Nanobody mutations against a Streptomyces ipomoeae alpha amylase C-terminal domain-containing protein

Target sequence: WQDGWKCQHAWPEIMRMVAFRNATRGESVANWWDNGGDAIAFGRGSKGYVAINHESSSLSRTYQTSLPAGTYCNVQNNTTVTVNGSGQFTATLGSNTALAIYAGKSSC

Starting nanobody, numbered sequentially rather than by an antibody scheme: QVQLQESGGGLVQAGGSLRLSCAASGNIDDDDWMGWYRQAPGKEREFVAGILDGTPNYADSVKGRFTISRDNAKNTVYLQMNSLKPEDTAVYYCAAFVIYEIFKYWGQGTQVTVSS

In silico complex, binder last:
């Protein structure tokens, strides 16, 4: 492949992060977590939450968010995530995987 | 790819101030997260401060003393450290999270030493 940046930069996962960014624009950072290394998670106000695991092993966590209770589409893998009444959800992220959910996207 | 180059570390007396800089090169946008971590001798690396869309976030231990800011024209993030304490002695690392790549980049670190 030559420098065909459009083909490489049109990955569905990247395109879905555009929607996340637009839906959460202007919201403050909330509910920060990181492991001091290559795993990080944080929310954008009550509008979205993102978690990244770039470690070599899988990571299972219960994440705290400020999202309303309900079902959300994880746009990174097209599965659904349920946020409970306390604003929490549990997810397992494999090595080099991510999760992104945002208000207004309850089904994939 | 993003590369991060830190500068501004050094030796300073307790109560003094120091400003760290981290210049980013490569494909980084105004809405990508940038921030600082630190690692003191014998301790794990810990979050210090970050900034996203002009909105800063701080660890409790530095609130009111440290200020993070970003110059988007230069793709440079700054950490203004005031009222420094010996406990702030650490290697300070710049980090960037590029949202569209879903990837976190690290700088090489700069030493800050606060003498009593």
């Amino acid at each position: 492949w030559q420098d065909g940046w459009k083909c490489q930069h049109a990955w569905p996962e990247i395109m879905r992060m555009v929607a996340f960014r637009n839906a959460t624009r202007g919201e403050s950072v909330a509910n920060w977590w990181d492991n001091g290394g290559d795993a990080i998670a944080f929310g954008r106000g009550s509008k979205g939450y993102v978690a990244i695991n770039h470690e070599s092993s899988s990571l299972s966590r219960t994440y705290q968010t400020s999202l309303p209770a309900g079902t959300y589409c994880n746009v990174q893998n097209n599965t659904t995530v349920t946020v409970n009444g306390s604003g929490q959800f549990t997810a397992t992220l494999g090595s080099n995987t991510a999760l992104a959910i945002y208000a207004g996207k309850s089904s994939c | 790819q993003v590369q991060l180059q830190e500068s501004g570390g050094g030796l300073v007396q307790a109560g003094g101030s120091l400003r760290l800089s981290c210049a980013a090169s490569g494909n980084i946008d105004d809405d990508d997260w940038m921030g600082w971590y630190r690692q003191a001798p014998g301790k794990e690396r810990e979050f210090v401060a970050g900034i996203l869309d002009g909105t800063p976030n701080y660890a409790d231990s530095v609130k009111g003393r440290f200020t993070i800011s970003r110059d988007n024209a230069k793709n440079t993030v700054y950490l203004q450290m005031n009222s420094l304490k010996p406990e702030d002695t650490a290697v300070y690392y710049c980090a960037a999270f590029v949202i569209y790549e879903i990837f976190k980049y690290w700088g090489q670190g700069t030493q800050v030493t606060v003498s009593s």

All structures here were computed rather than measured, so every effect on binding is a prediction.

Candidate 1. The complex with the binder bearing D53H/F97N was predicted to be far looser than with the template, the best design so far and initially the starting nanobody. In the template, Asp53 in CDR2 formed a salt bridge with target Arg44, and Phe97 in CDR3 packed against target Ile52. The candidate had no reliable pose. Losing either the charge pair or the hydrophobic contact could have been responsible.

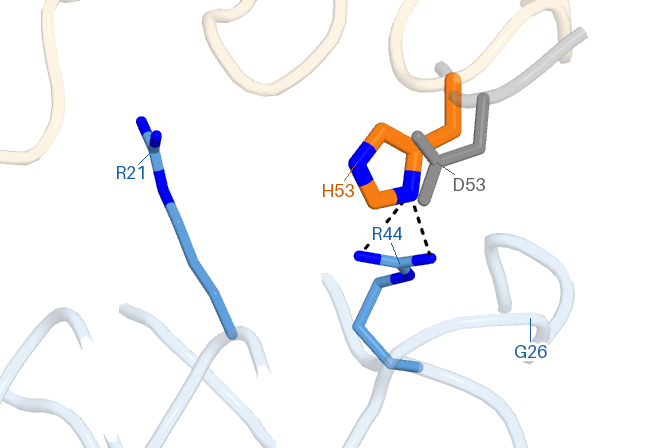
D53H near target Arg21, Gly26 and Arg44, with the old side chain gray, the new one orange and target residues blue. In every panel, a dashed line is a polar contact in that particular model; the text follows the consensus of the predictions, so the two can differ.

Candidate 2. For Y100H/F103Y, both in CDR3, the predicted binding verdict was neutral. Tyr100 had rested on the target's helical Met17 and Val18, whereas His100 only grazed target Ile14, Met17 and Arg21. Tyr103 kept the contact with target His54. Binder Asp29 and Asp32 gained salt bridges to target Arg21, perhaps offsetting the lighter packing.

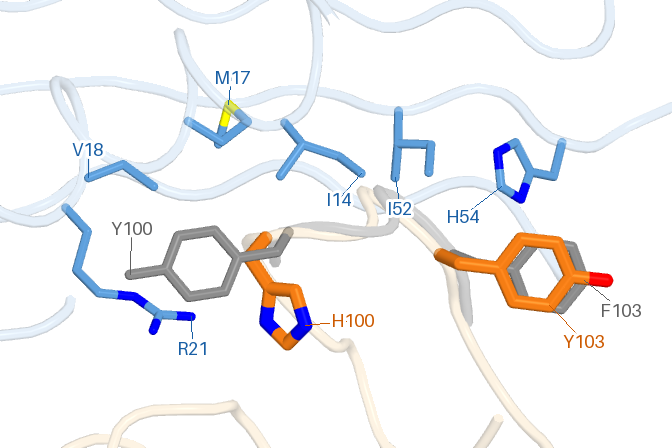
Y100H/F103Y with target Ile14, Met17, Val18, Arg21 and His54.

Candidate 3. With W33D/D53Q in place, modeled binding was far weaker than for the template. Trp33 in CDR1 had packed against target Trp32, and Asp53 had paired with target Arg44. No dependable pose emerged. The mutations removed an aromatic contact and a complementary charge together, so their costs could not be separated.

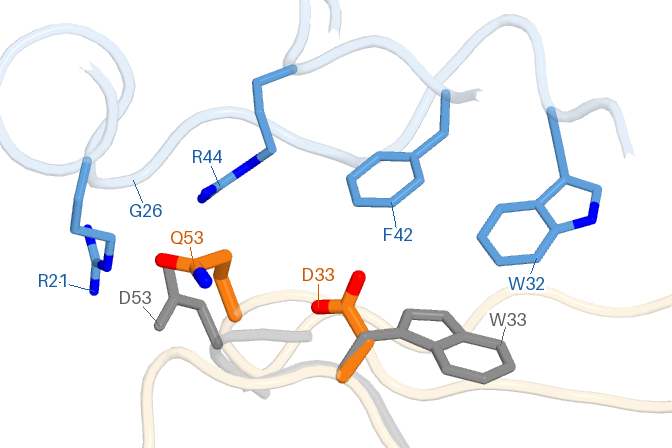
W33D/D53Q laid onto the template's pose, with target Trp32, Phe42 and Arg44.

Candidate 4. The L52R/F97I complex was predicted to be looser than the template's. Leu52 in CDR2 had lain against target Val29, Phe42 and Arg44, and Phe97 against target Ile52. The candidate could not be placed with confidence. An arginine would plausibly suit a partly hydrophobic site beside target Arg44 poorly, though L52R was not tested alone.

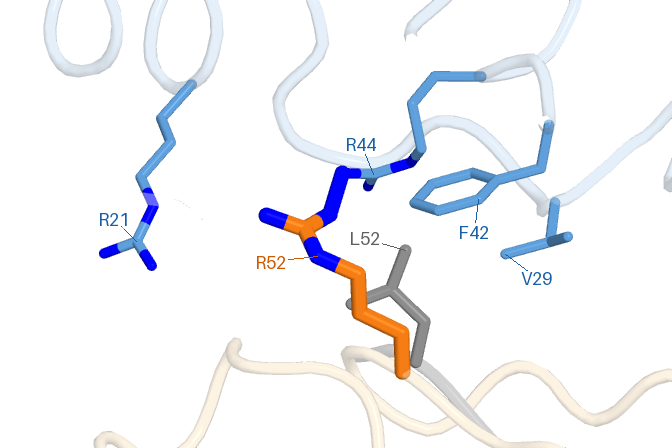
L52R with target Val29, Phe42 and Arg44.

Candidate 5. Looking at D53E/I102L, the computed verdict was favorable. Glu53 kept the salt bridge to target Arg44 and added a hydrogen bond to the target's Gly26 backbone. In CDR3, Leu102 retained isoleucine's packing on target Met17 and Ile52 and its backbone hydrogen bond to target His54, while also reaching target Gln76 and Ala98. Both mutations preserved the chemistry and extended the contacts, so either might have helped. This candidate became the template.

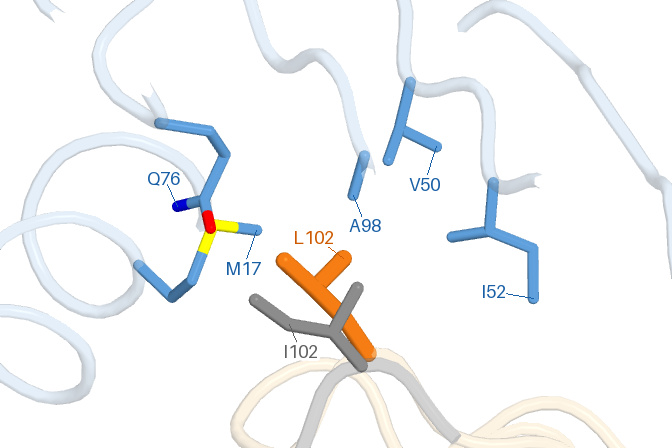
I102L with target Met17, Ile52, Gln76 and Ala98.

Candidate 6. With F103L, binding was expected to be weaker than for the template. Leu103 touched target His54 just as Phe103 had, so the contacts alone did not explain the loss. A flat aromatic ring may fit against histidine better than a branched aliphatic side chain.

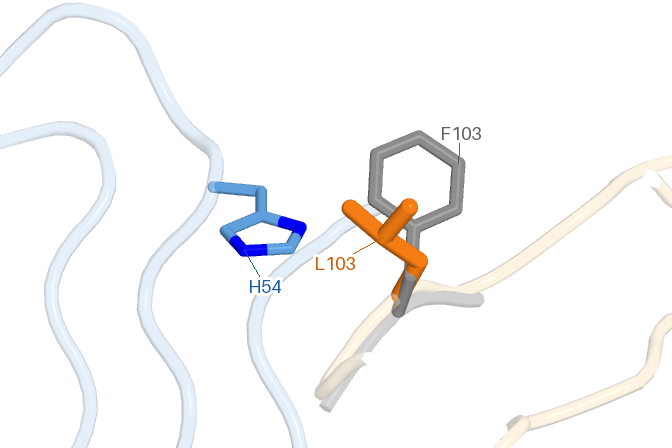
F103L with target His54.

Candidate 7. The binder bearing L102E was predicted to form a far looser complex. Leu102 had sat among target Met17, Ile52, Gln76 and Ala98, and with glutamate there the model settled on no credible pose. This single mutation suggested that the largely nonpolar site could not repay the cost of stripping water from a carboxylate.

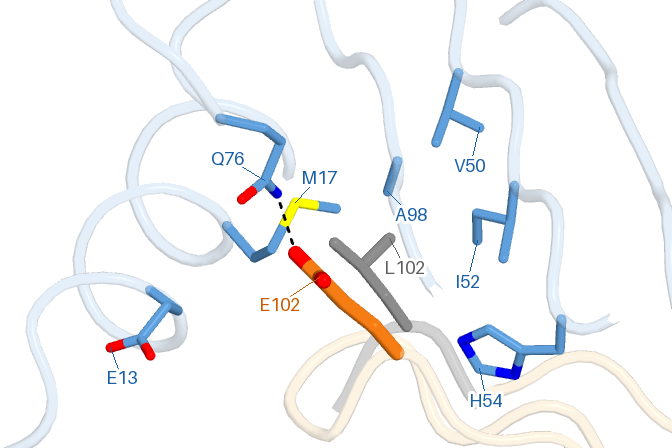
L102E with target Glu13, Met17, Ile52, Gln76 and Ala98.

Candidate 8. For F97K, the predicted verdict was unfavorable. The template's Phe97 covered Ile40, Phe42 and Ile52 on the target's strands, but Lys97 made no lasting contact, probably because a charge was ill suited to that hydrophobic patch. The pose shifted. Binder Phe47 and Asn57 picked up contacts, while binder Leu52, Glu53 and Leu102 lost theirs with target Arg44, Gly26 and Gln76, respectively.

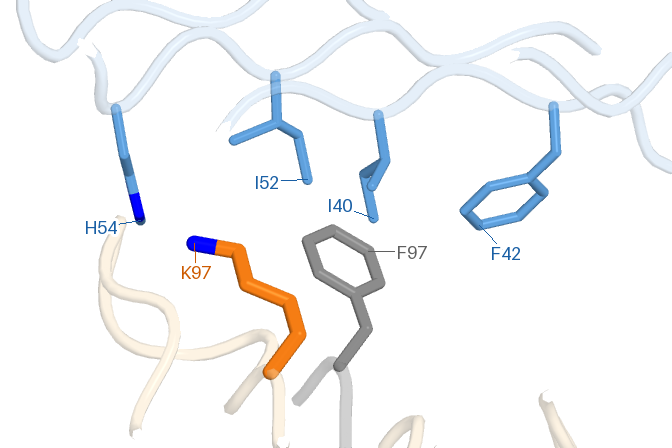
F97K with target Ile40, Phe42 and Ile52.

Candidate 9. With Y100W in place, computed binding was weaker than for the template. Tyr100 had packed against target Met17, Val18 and Arg21. Trp100 kept Val18 but traded the other two for target Ile14, suggesting that the bulkier ring sat less well along the helix.

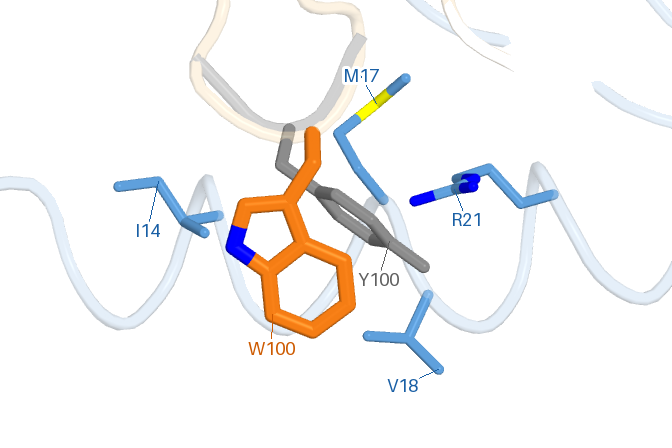
Y100W with target Ile14, Met17, Val18 and Arg21.

Candidate 10. The I99W/L102S complex was predicted to be looser. In CDR3, Ile99 had touched target Met17, and Trp99 additionally reached target Phe20, Arg21 and Phe42. However, Ser102 kept only the backbone hydrogen bond to target His54, and binder Tyr100 lost its packing on the helix. The added tryptophan surface apparently did not make up for these losses.

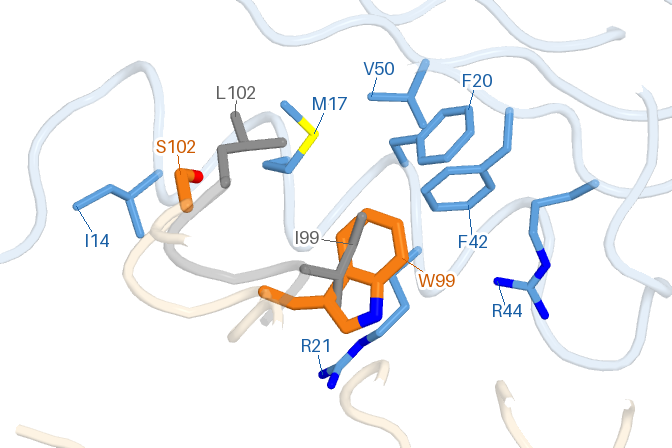
I99W/L102S with target Met17, Phe20, Arg21, Phe42 and Val50.

Candidate 11. Looking at I99F/L102D, the modeled verdict was strongly unfavorable. Ile99 and Leu102 had both packed on target Met17, and the candidate yielded no trustworthy pose. By analogy with L102E, the acid at position 102 was the likelier cause, leaving the effect of Phe99 unresolved.

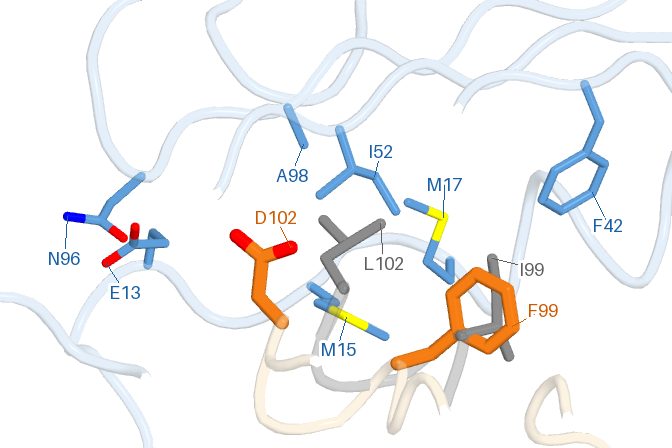
I99F/L102D with target Glu13, Met17, Phe42, Ile52 and Ala98.

Candidate 12. With K104L in CDR3, predicted binding was far stronger than for the template. Lys104 had hydrogen-bonded to the target's Gly37 backbone and leaned on target Ile40. Leu104 gave up the hydrogen bond but kept the packing, while binder Phe97 gained target Val50 and binder Asn57 gained target Val29. Replacing a charge at the edge of the hydrophobic patch probably let the surfaces fit more closely. This candidate became the template, carrying D53E/I102L/K104L.

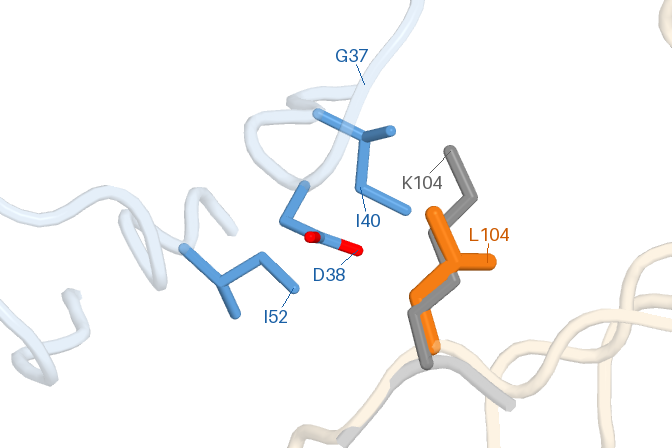
K104L with target Gly37, Asp38, Ile40 and Ile52.

Candidate 13. The F97I/Y100L complex was predicted to be about as tight as the template's. Ile97 held target Ile40 and Ile52 but no longer reached Phe42 or Val50. Leu100 preserved packing on target Met17, Val18 and Arg21, without tyrosine's hydrogen bond to Arg21. Nearby contacts rearranged, with binder Tyr37 reaching target Ile40 and binder Leu102 reaching target Val50. Smaller hydrophobic residues thus seemed tolerable as a pair, but the template stayed.

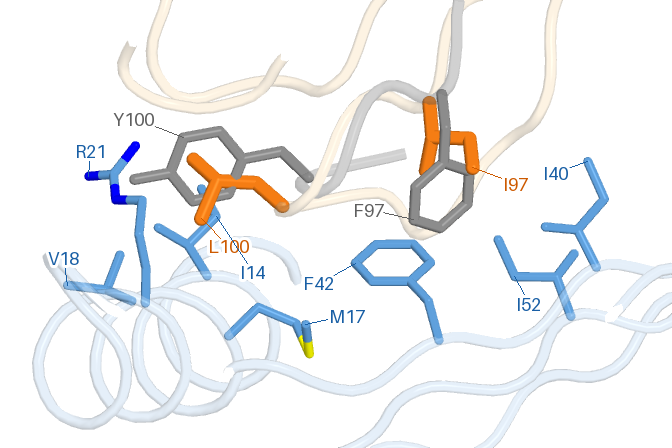
F97I/Y100L with target Met17, Val18, Arg21, Ile40, Phe42 and Ile52.

Candidate 14. For N57Y/F103Y, the computed verdict was strongly unfavorable. In CDR2, Tyr57 retained asparagine's contact with target Val29 and added a hydrogen bond to its backbone, while Tyr103 still met target His54. In the binder's framework, Phe47 lost target Trp32 and Arg45 lost its hydrogen bond to target Gly36. Since F103Y had appeared in a neutral candidate, the bulk of Tyr57 was the likelier, though unproven, cause.

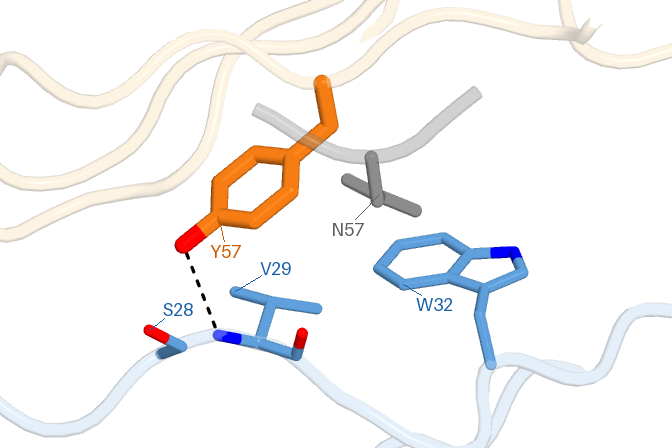
N57Y with target Ser28, Val29 and Trp32.

Candidate 15. With D31Y/I99N in place, binding was expected to be far weaker. Tyr31 in CDR1 packed on target Arg21, Arg25 and Arg44 and hydrogen-bonded to target Thr24 and Arg44, but lacked Asp31's salt bridge to target Arg21. Ile99 had packed on target Met17, Phe20 and Arg21, whereas Asn99 merely brushed the first two. Binder Leu52 also lost target Phe42. The new contacts seemingly could not replace the charge pair and hydrophobic packing.

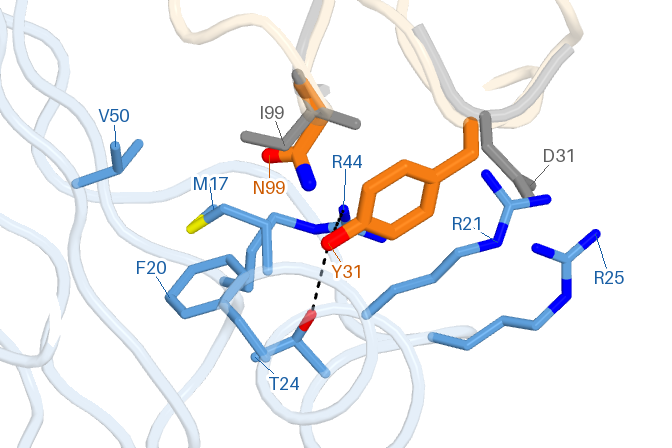
D31Y/I99N with target Met17, Phe20, Arg21, Thr24, Arg25 and Arg44.

Candidate 16. The binder bearing Y100K/L102Q was predicted to form a far looser complex. No reliable pose replaced the packing of Tyr100 and Leu102 around target Met17. Lysine would bring a positive charge near target Arg21, and glutamine a polar group into leucine's nonpolar site, so either could have contributed.

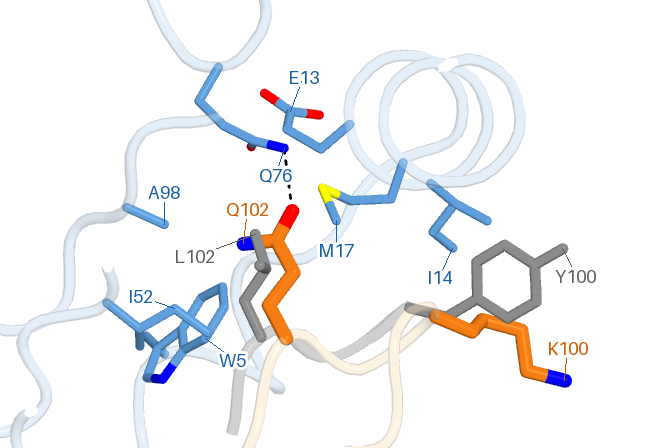
Y100K/L102Q with target Ile14, Met17, Ile52, Gln76 and Ala98.

Candidate 17. Looking at D31E/L52Y, the predicted verdict was strongly unfavorable, and the pose was uncertain. Asp31 had paired with target Arg21, and Leu52 had fitted among target Val29, Phe42 and Arg44. Because glutamate preserved the charge, crowding by Tyr52 seemed the more plausible explanation, although neither mutation was isolated.

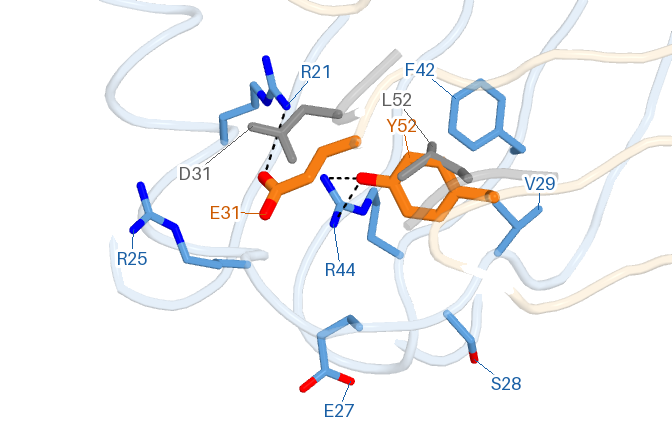
D31E/L52Y with target Arg21, Val29, Phe42 and Arg44.

Candidate 18. With L52D, modeled binding was far weaker than for the template. Asp52 formed a salt bridge with target Arg44 but gave up leucine's packing on target Val29 and Phe42. Binder Tyr37 moved from target Asp34 and Gly36 to Trp32, and binder Arg45 lost its hydrogen bond to target Gly36. Hydrophobic fit appeared to matter more here than another charge pair.

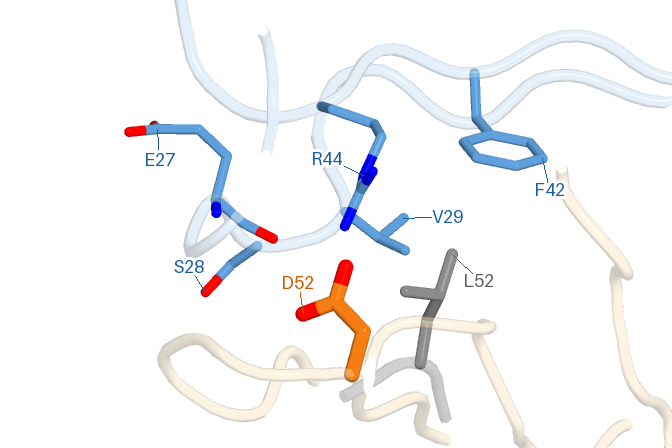
L52D with target Val29, Phe42 and Arg44.

The best design was candidate 12, carrying D53E/I102L/K104L, with a confidently modeled interface and far stronger predicted binding than the starting nanobody.

Final sequence: QVQLQESGGGLVQAGGSLRLSCAASGNIDDDDWMGWYRQAPGKEREFVAGILEGTPNYADSVKGRFTISRDNAKNTVYLQMNSLKPEDTAVYYCAAFVIYELFLYWGQGTQVTVSS

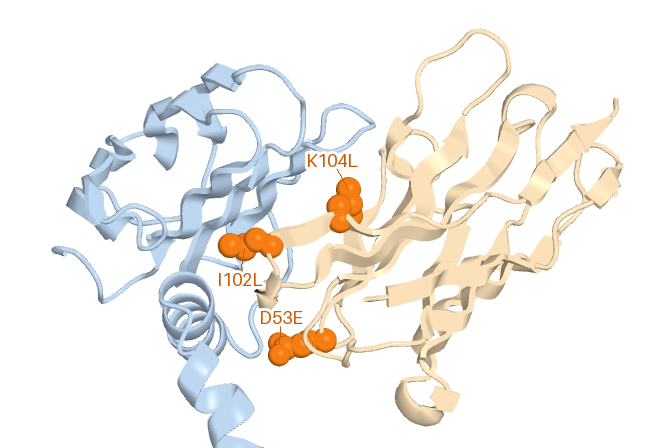
The final complex, with the target pale blue, the binder pale orange and the side chains changed by D53E/I102L/K104L as orange spheres.

Overall, the predictions favored a hydrophobic CDR3 spread over the target's helix around Met17 and its strand residues Ile40, Phe42, Val50 and Ile52. On the binder, that meant leucine at 102 and 104, a hydrophobic residue at 97, isoleucine at 99 and an aromatic ring at 103. Position 100 was more permissive, accepting histidine or leucine for tyrosine in paired mutations.

Outside CDR3, the predictions favored binder Leu52 against target Val29 and Phe42, with the acidic binder residues Asp31 and Glu53 facing target Arg21 and Arg44. The best design also kept binder Trp33 and Phe47 on target Trp32, and framework Tyr37, Arg45 and Trp106 along the target's loop from Asp34 to Asp38.

The predictions argued against charge at binder positions 52, 97, 102 and 104, and against tryptophan at 100. Less directly, they disfavored polar residues at 99 and 102, tyrosine at 52 or 57, and loss of the acid at 31 or 53. A new hydrogen bond or salt bridge was generally not favored when it came at the expense of hydrophobic packing.